# Tuning a nanobody against a Bacillota amidophosphoribosyltransferase

The surface this nanobody covers on its target, an amidophosphoribosyltransferase from Bacillota, is a patchwork of helical segments, short strands and loops, with hydrophobic and charged side chains close together.

Target sequence: MSLLTPLLDLLFPPRCIFCRSRNHLENEIGTVCDPCLEEVSDPQNCCRRCAYPHVGQAEVCSACGDRAFSFSAACSVSLYRGKLKKAIHKYKYKGGKDLAGPLGQLVSRQVRRSQWPALGAVVPVPLHPDKLLERGYDQALLLAQVIGAELELPVKKSLIRTKSTDSQTKLGAAHRWNNVAGAFDTDPDIELPKRVLLVDDLLTTGATAHFAGQTLLKAGVGEVYVAVVGR

Starting nanobody (VHH, 118 residues): QVQLVESGGGLVQPGGSLRLSCAASGFTIYDALMIWVRQAPGKGPEWIAYIYKKRILSRDDSTKGRFTISRDNAKNTLYLQMTSLKPEDTALYYCARDSSTEDSRVYRGPGTQVTVSS

Predicted starting complex, target first:
Amino acid sequence: MSLLTPLLDLLFPPRCIFCRSRNHLENEIGTVCDPCLEEVSDPQNCCRRCAYPHVGQAEVCSACGDRAFSFSAACSVSLYRGKLKKAIHKYKYKGGKDLAGPLGQLVSRQVRRSQWPALGAVVPVPLHPDKLLERGYDQALLLAQVIGAELELPVKKSLIRTKSTDSQTKLGAAHRWNNVAGAFDTDPDIELPKRVLLVDDLLTTGATAHFAGQTLLKAGVGEVYVAVVGR
Amino acid sequence: QVQLVESGGGLVQPGGSLRLSCAASGFTIYDALMIWVRQAPGKGPEWIAYIYKKRILSRDDSTKGRFTISRDNAKNTLYLQMTSLKPEDTALYYCARDSSTEDSRVYRGPGTQVTVSS
């Protein structure tokens, strides 16, 4: 019998993960207030193909104009700045595993709003081994599990890394692109549907999503869609 | 219940060889991505090689083919064969298990010390 949980909520009501407000939490997320939800979830500020900001009126943003990405479209919760940047940093480093729920719900909301064709699975981008060992858990997988539950899709850990790559935090954009080429392969024992949702925490140059998506396409996937927390 | 226990380290002279072992329990190592890692004092962890099912990837740059990962599925044990050891190979060596769809945690053992010195 679970009377303790409702009593604890009366004494310690949930707060917005961004601003700590107790108000305006009667929404689909429950842990992000309506004002913060509007602030971090404005799709009109992003390129529909690659999620790059400030291109809602243009058909091709600067990032898309320079590259032919493997993925069909991408979405993000918001720009990697302000409140979202702080939340992602906490999620990565300071025992912020509890943010996987709220962040995954926000990403799932953006996926639904993107009105993409029906997806068959969620595929996490494999984290670099150095980061896995440093952090002790797999953020992309944890995020993918929440998104899979929200969208009622199976999570398939089908991508594996096939070469050593440097941490991308120290590399310039051109070096990040070259550093990731050839970095992925698929597990042949895992069957993949025609359309998959590739999930990661950040989309910066797009190199990781591009080469991971390319790998999935070579394995027989028809279309790859990308969802991230921050762009 | 997941446990990883490394053994086989010790003091060895330059040019020597060692075989490290990692005994795993609580899961089947064939079904997991298994990694050998080393960490020298004051440095971050450095992956060396990993194995998943029939796939192996070894780091070429610092080891130059001197280290070979393998496993014995019947014993549920991972191995690292090290040859032509150099003083710069001195580090704590440990094995790790990657996350799975059932558990996002990365597990590692306490490690075994390898010291290459005259």
């Amino acid at each position: 019998m679970s009377l303790l949980t409702p009593l604890l909520d009366l004494l310690f009501p949930p707060r917005c993960i961004f601003c700590r407000s107790r108000n305006h939490l009667e929404n689909e997320i429950g842990t992000v207030c309506d004002p913060c939800l509007e602030e971090v979830s404005d799709p009109q500020n992003c390129c529909r193909r690659c999620a790059y900001p400030h291109v809602g009126q243009a058909e091709v943003c600067s990032a898309c104009g320079d590259r032919a990405f493997s993925f069909s479209a991408a979405c993000s919760v918001s720009l990697y700045r302000g409140k979202l940047k702080k939340a992602i940093h906490k999620y990565k480093y300071k025992g912020g595993k509890d943010l996987a729920g709220p962040l995954g719900q926000l990403v799932s909301r953006q996926v639904r709003r993107s009105q993409w064709p029906a997806l068959g699975a969620v595929v996490p981008v494999p984290l670099h081994p150095d980061k896995l060992l440093e952090r002790g858990y797999d953020q992309a997988l944890l995020l993918a599990q929440v998104i899979g539950a929200e969208l009622e899709l199976p999570v398939k850990k089908s991508l594996i890394r096939t070469k050593s790559t440097d941490s991308q935090t120290k590399l310039g954009a051109a070096h990040r692109w070259n550093n990731v080429a050839g970095a992925f392969d698929t597990d042949p024992d895992i069957e993949l549907p025609k359309r998959v949702l590739l999930v990661d925490d950040l989309l910066t140059t797009g190199a990781t999503a591009h080469f991971a998506g390319q790998t999935l396409l070579k394995a027989g996937v028809g279309e790859v869609y990308v969802a991230v927390v921050g762009r | 219940q997941v446990q990883l226990v490394e053994s086989g380290g010790g003091l060895v002279q330059p040019g020597g060889s060692l075989r490290l072992s990692c005994a795993a329990s609580g899961f089947t190592i064939y079904d997991a991505l298994m990694i050998w890692v080393r960490q020298a004092p004051g440095k971050g962890p450095e992956w060396i090689a990993y194995i998943y099912k029939k796939r192996i990837l070894s780091r070429d740059d610092s080891t130059k083919g001197r280290f070979t990962i393998s496993r014995d599925n019947a014993k549920n044990t991972l191995y690292l064969q090290m040859t032509s050891l150099k003083p710069e190979d001195t580090a704590l060596y440990y094995c790790a298990r990657d996350s799975s769809t059932e558990d996002s945690r990365v597990y590692r053992g306490p490690g075994t010390q390898v010291t290459v010195s005259s």

All structures and binding changes here are computational predictions rather than experimental observations. Residues are numbered sequentially along each chain, not by an antibody scheme. Each mutant is made from, and compared with, the best design so far, called the parent sequence.

## 1. Mutant R55F

The R55F variant is predicted to form a tighter complex than the starting nanobody. In CDR2, R55 lies against the target's I160 and forms a salt bridge with D185. Phenylalanine gives up the charge pairing but touches both residues and also reaches the target's T162 and P188. Elsewhere, binder W47 gains a hydrogen bond to target D130, while binder S99 loses its packing against target D138.

The ring's broader contact plausibly repays the lost salt bridge. R55F joins the parent sequence.

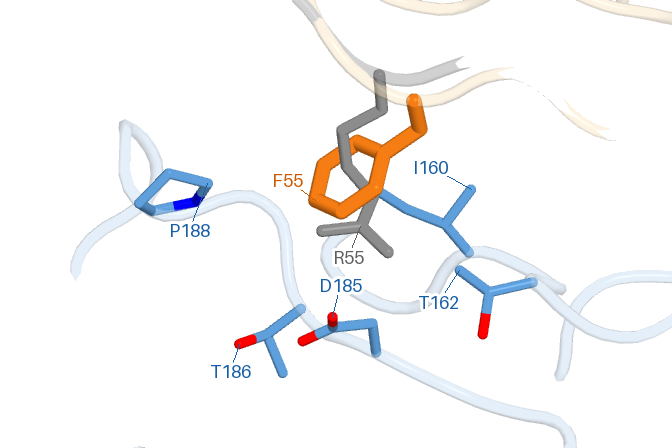
R55F, with the old side chain in gray, the new one in orange, and target residues I160, T162, D185, T186 and P188 in blue. These views use one predicted model apiece and draw its polar contacts as dashes; some don't hold up in repeat predictions, and the text doesn't count them.

## 2. Mutant Y52T

With Y52T, the binder is expected to bind less tightly. Y52 in CDR2 rests against the target's I160 and D187 and hydrogen-bonds to the latter, whereas threonine only grazes I160. The neighboring binder K53 also loses its packing and salt bridge with D187. Threonine has a hydroxyl too, but is probably too short to put it in the same place. Y52 stays.

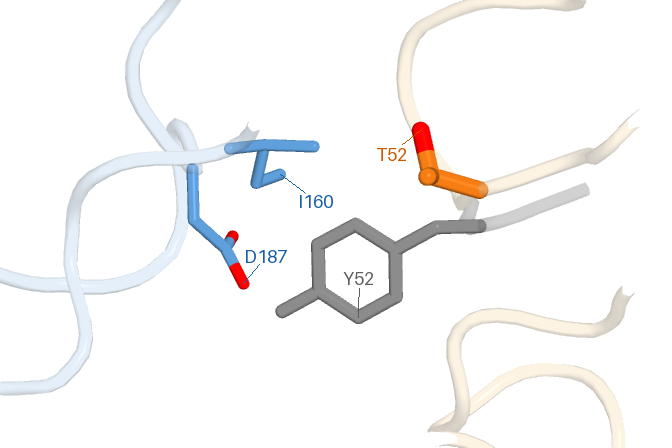
Y52T beside target residues I160 and D187.

## 3. Mutant Y52N

Y52N greatly weakens predicted affinity for the target. Asparagine keeps no stable contact where tyrosine engages the target's I160 and D187. Binder Y50 also loses its hydrogen bond to the backbone of target R161, and binder K53 its packing against D187. Both small polar replacements disturb neighboring contacts, which suggests that the ring helps seat this part of CDR2. The parent sequence is unchanged.

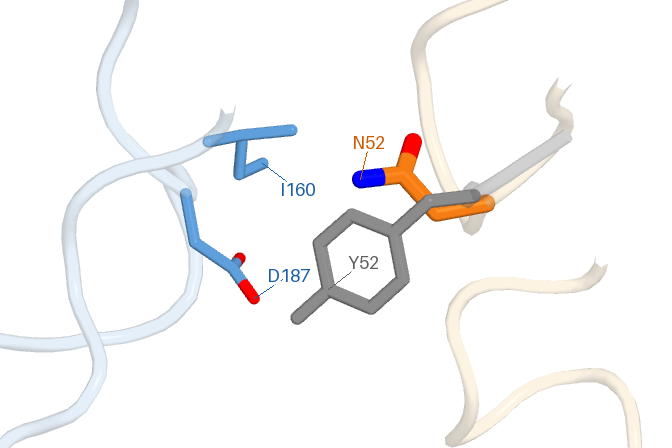
Y52N with target residues I160 and D187.

## 4. Mutant Y52E/V106T

Engineered into the parent sequence, Y52E/V106T sharply loosens modelled binding. The complex cannot be placed reliably, so there are no new contacts to interpret.

On chemistry alone, glutamate would put a negative charge near the target's D187, and threonine would add polarity where V106 of CDR3 meets the target's G136. Either could hurt, and this mutant does not separate them. Neither is kept.

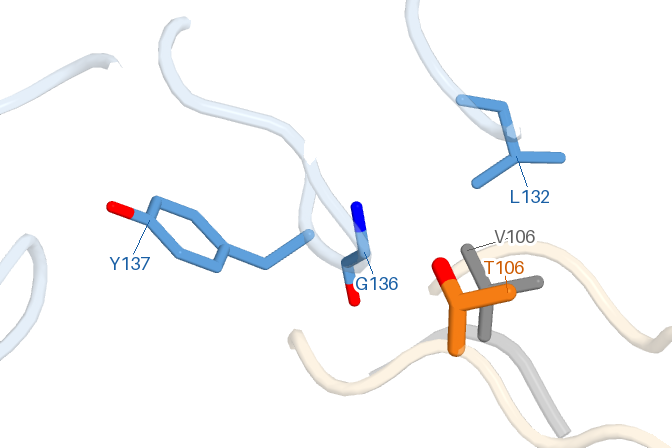
V106T near target residues L132, G136 and Y137.

## 5. Mutant D98E

The complex with the D98E variant is predicted to be about as tight as with the parent sequence. Either acid at this CDR3 position touches the target's L132, pairs with its K157 and sits close to its negatively charged D138. Binder W47 picks up a contact with target H128, but the extra methylene appears to leave the electrostatic balance intact. D98E is not carried forward.

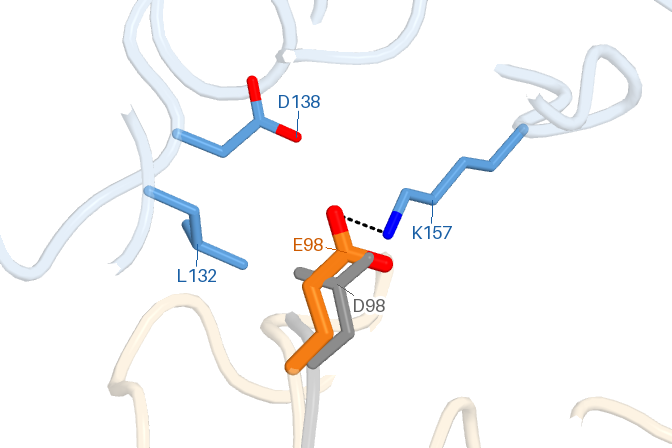
D98E among target residues L132, D138 and K157.

## 6. Mutant T101V/S104A

With T101V/S104A, the nanobody is expected to bind more tightly. Both positions are in CDR3. Valine keeps the backbone hydrogen bond from position 101 to the target's Q145 and adds packing against its K157. Alanine retains serine's contact with target L142, adds L141, and makes a backbone-to-backbone hydrogen bond with target D138. Binder S99 and V106 also gain packing against the target's D138 and Y137, respectively.

Shedding hydroxyls may suit these leucines and the aliphatic stem of the lysine, although the credit cannot be divided between the mutations. Both enter the parent sequence.

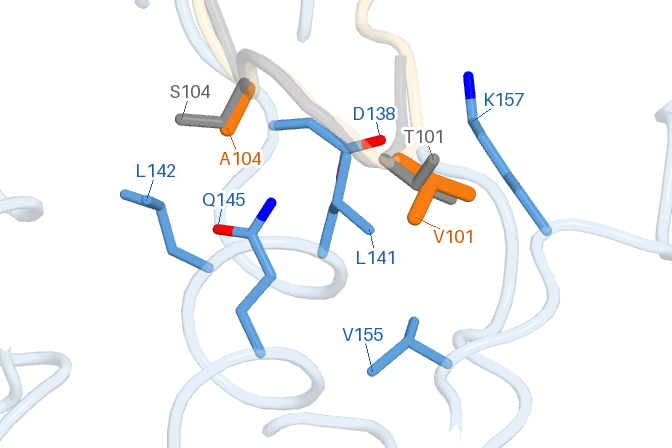
T101V/S104A with target residues D138, L141, L142, Q145, V155 and K157.

## 7. Mutant F55R/S99G

F55R/S99G leaves predicted affinity about where it is. Arginine trades the ring's wider packing for a salt bridge to target D185 and a hydrogen bond to the backbone of target T186, still touching I160. In CDR3, glycine loses serine's side-chain hydrogen bonds to the target's D138 and K157 but keeps a backbone bond to K157. Binder S100 gains a backbone bond to target Q145.

Given mutant 1, the return to arginine ought to cost something. Glycine may compensate by letting the loop adjust, but the contacts do not settle this. The parent sequence keeps F55 and S99.

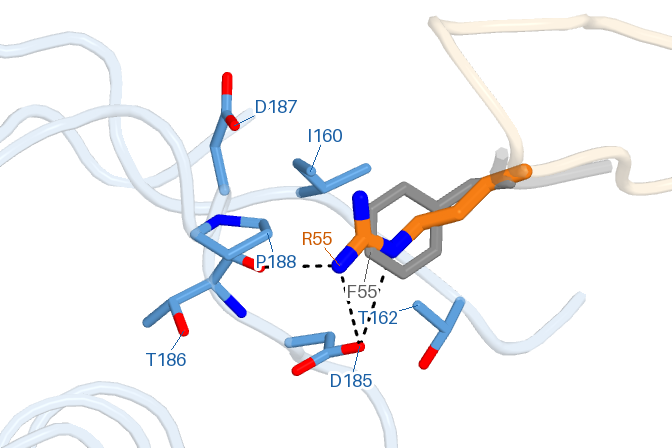
F55R near target residues I160, T162 and D185 through P188.

## 8. Mutant D98S

Introduced into the parent sequence, the D98S mutation tightens computed binding. Aspartate forms a salt bridge with the target's K157 but sits near the like charge of its D138. Serine does neither and only brushes target L132. Binder S99 also loses a hydrogen bond to K157, and binder V106 its contact with target Y137.

A likely explanation is that repulsion from D138, plus the cost of stripping water from a carboxylate, outweighs the salt bridge. That also fits D98E, which keeps the charge and changes little. D98S is carried forward.

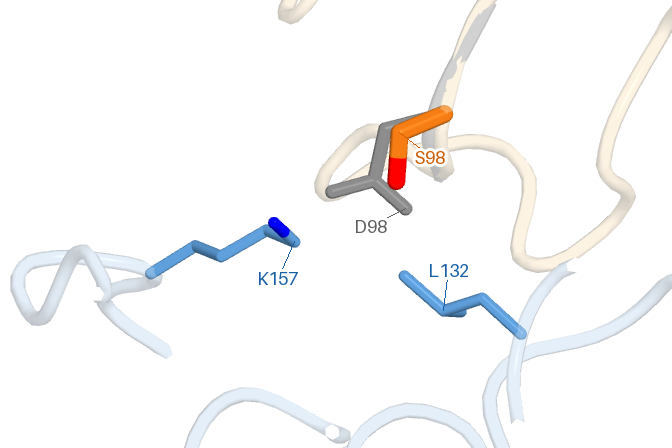
D98S beside target residues L132 and K157.

## 9. Mutant K53Q

The K53Q variant is predicted to hold the target less tightly than the parent sequence does. K53 in CDR2 forms salt bridges with both D187 and D189 of the target, while neutral glutamine hardly reaches either. Unlike position 98, this site has only acidic partners, so its charge probably earns its place. K53 stays.

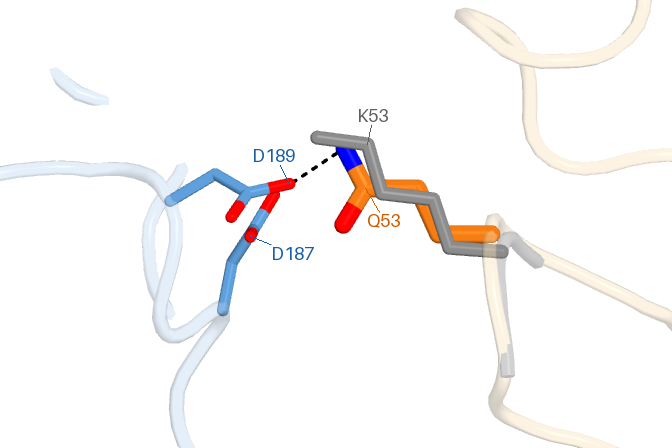
K53Q facing target residues D187 and D189.

## 10. Mutant Y50F/K53E

With Y50F/K53E, binding is expected to be far weaker. No trustworthy arrangement of the complex emerges, so any explanation rests on the old contacts. Phenylalanine lacks the hydroxyl with which Y50 of CDR2 bonds to the backbone of target R161, and glutamate would face the target's D187 and D189. Charge repulsion is a natural suspect, but the share of each mutation is unknown. Both are dropped.

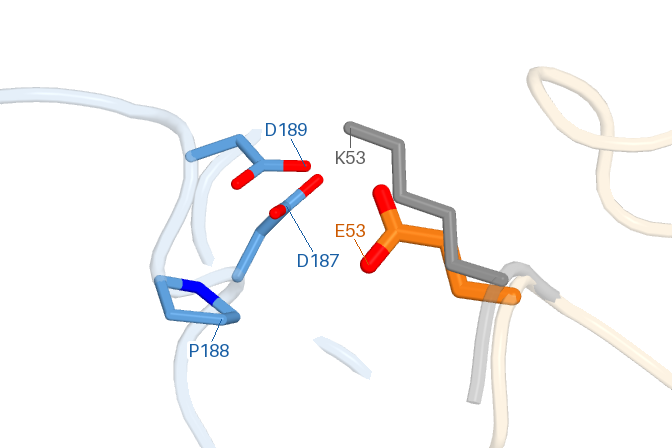
K53E with target residues D187, P188 and D189.

## 11. Mutant V101I

As for V101I, computed affinity is essentially unchanged. The backbone hydrogen bond to target Q145 survives, and side-chain packing shifts from the target's K157 to its V155. This looks like an even exchange of nonpolar contacts, and the parent sequence retains valine.

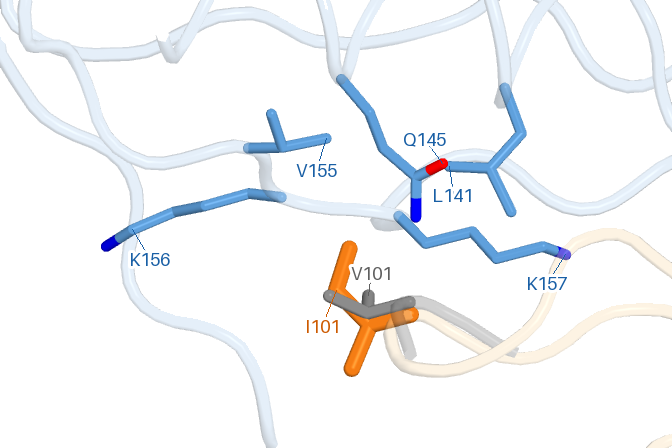
V101I among target residues L141, Q145, V155, K156 and K157.

## 12. Mutant S99D/D103E

Built into the parent sequence, S99D/D103E is predicted to loosen binding severely. S99 nestles against the target's D138 and hydrogen-bonds to it; aspartate loses both interactions and merely skims target K157. Position 103, also in CDR3, stays peripheral, swapping faint contacts with the target's L141 and Q145 for faint ones with its K97, Y137 and L142.

Another acid near D138 is the more plausible cause, though it is not tested alone. Neither mutation is kept.

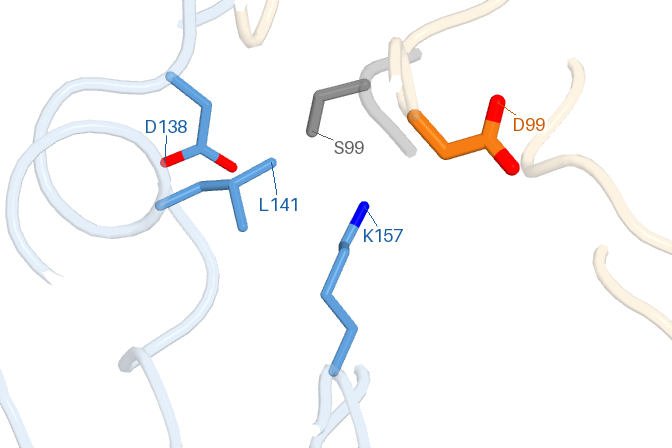
S99D near target residues D138, L141 and K157.

## 13. Mutant F55R/V101D

The modelled complex with F55R/V101D is much weaker than with the parent sequence. Arginine again bonds to the target's D185 and T186 but loses the packing against T162 and P188. Aspartate keeps the backbone bond to target Q145 and replaces valine's packing against target K157 with a hydrogen bond to that residue's backbone.

The new polar bonds may not repay the lost packing and the desolvation of the added charges. The two effects are not separated, and the parent sequence stands.

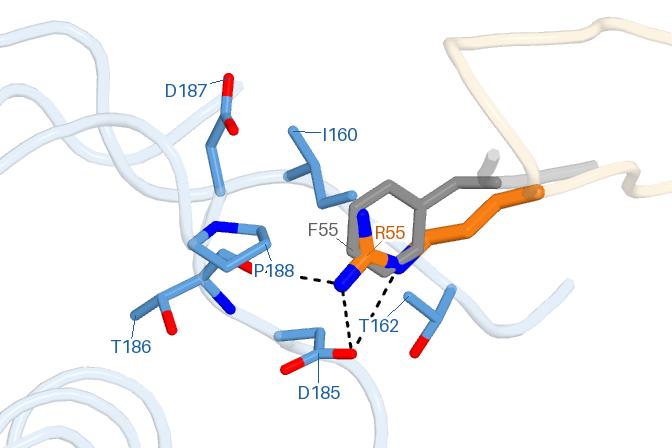
F55R alongside target residues I160, T162 and D185 through P188.

## 14. Mutant L57Q/S99F

With L57Q/S99F, the binder is expected to bind far less tightly. L57 in CDR2 lies against the target's T162 and K163, whereas glutamine makes only glancing contact with them and S164. Phenylalanine at 99 leans on target K157 but loses serine's hydrogen bond and packing with target D138. A new hydrogen bond from binder Y50 to target S164 apparently cannot make up for losses in both loops. Neither mutation is adopted.

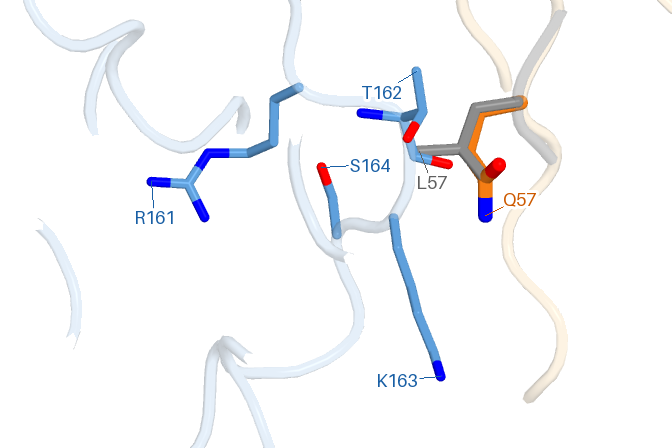
L57Q beside target residues R161, T162, K163 and S164.

## What this target wants from a binder

The best design overall is R55F/D98S/T101V/S104A, which has a confidently modelled interface and is predicted to bind far more tightly than the start.

Final sequence: QVQLVESGGGLVQPGGSLRLSCAASGFTIYDALMIWVRQAPGKGPEWIAYIYKKFILSRDDSTKGRFTISRDNAKNTLYLQMTSLKPEDTALYYCARSSSVEDARVYRGPGTQVTVSS

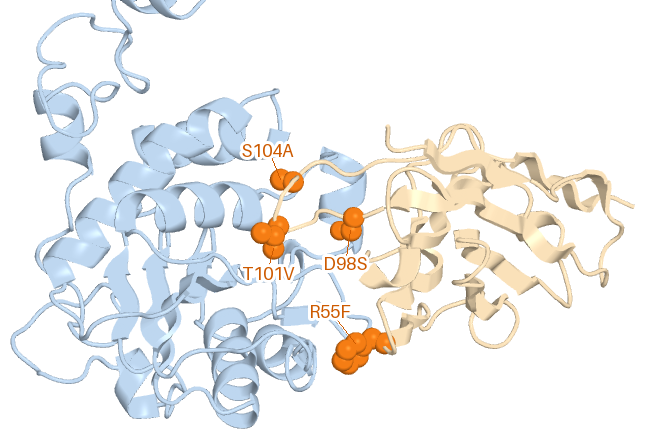
The final complex, with the target in pale blue, the binder in pale orange, and side chains that differ from the start as orange spheres.

In CDR2, the predictions favor tyrosine at 52 against the target's I160 and D187, and lysine at 53 beside its D187 and D189. They also favor phenylalanine at 55, although arginine is tolerated when paired with S99G. Binder Y50 and L57 look worth keeping, on evidence from double mutants only. Binder V37, W47 and R59 contact the target's helix around P129 to L133, but are never varied.

In CDR3, the predictions favor modest, uncharged side chains: serine at 98 and 99 near the target's D138, valine or isoleucine at 101, and alanine at 104 against its L141 and L142. Backbone hydrogen bonds from binder positions 101, 104 and 106 complete the loop's contact.

They argue against small polar residues at 52, losing the positive charge at 53, and placing acids near the target's D138 or D187, even where, as at 98, the acid can form a salt bridge.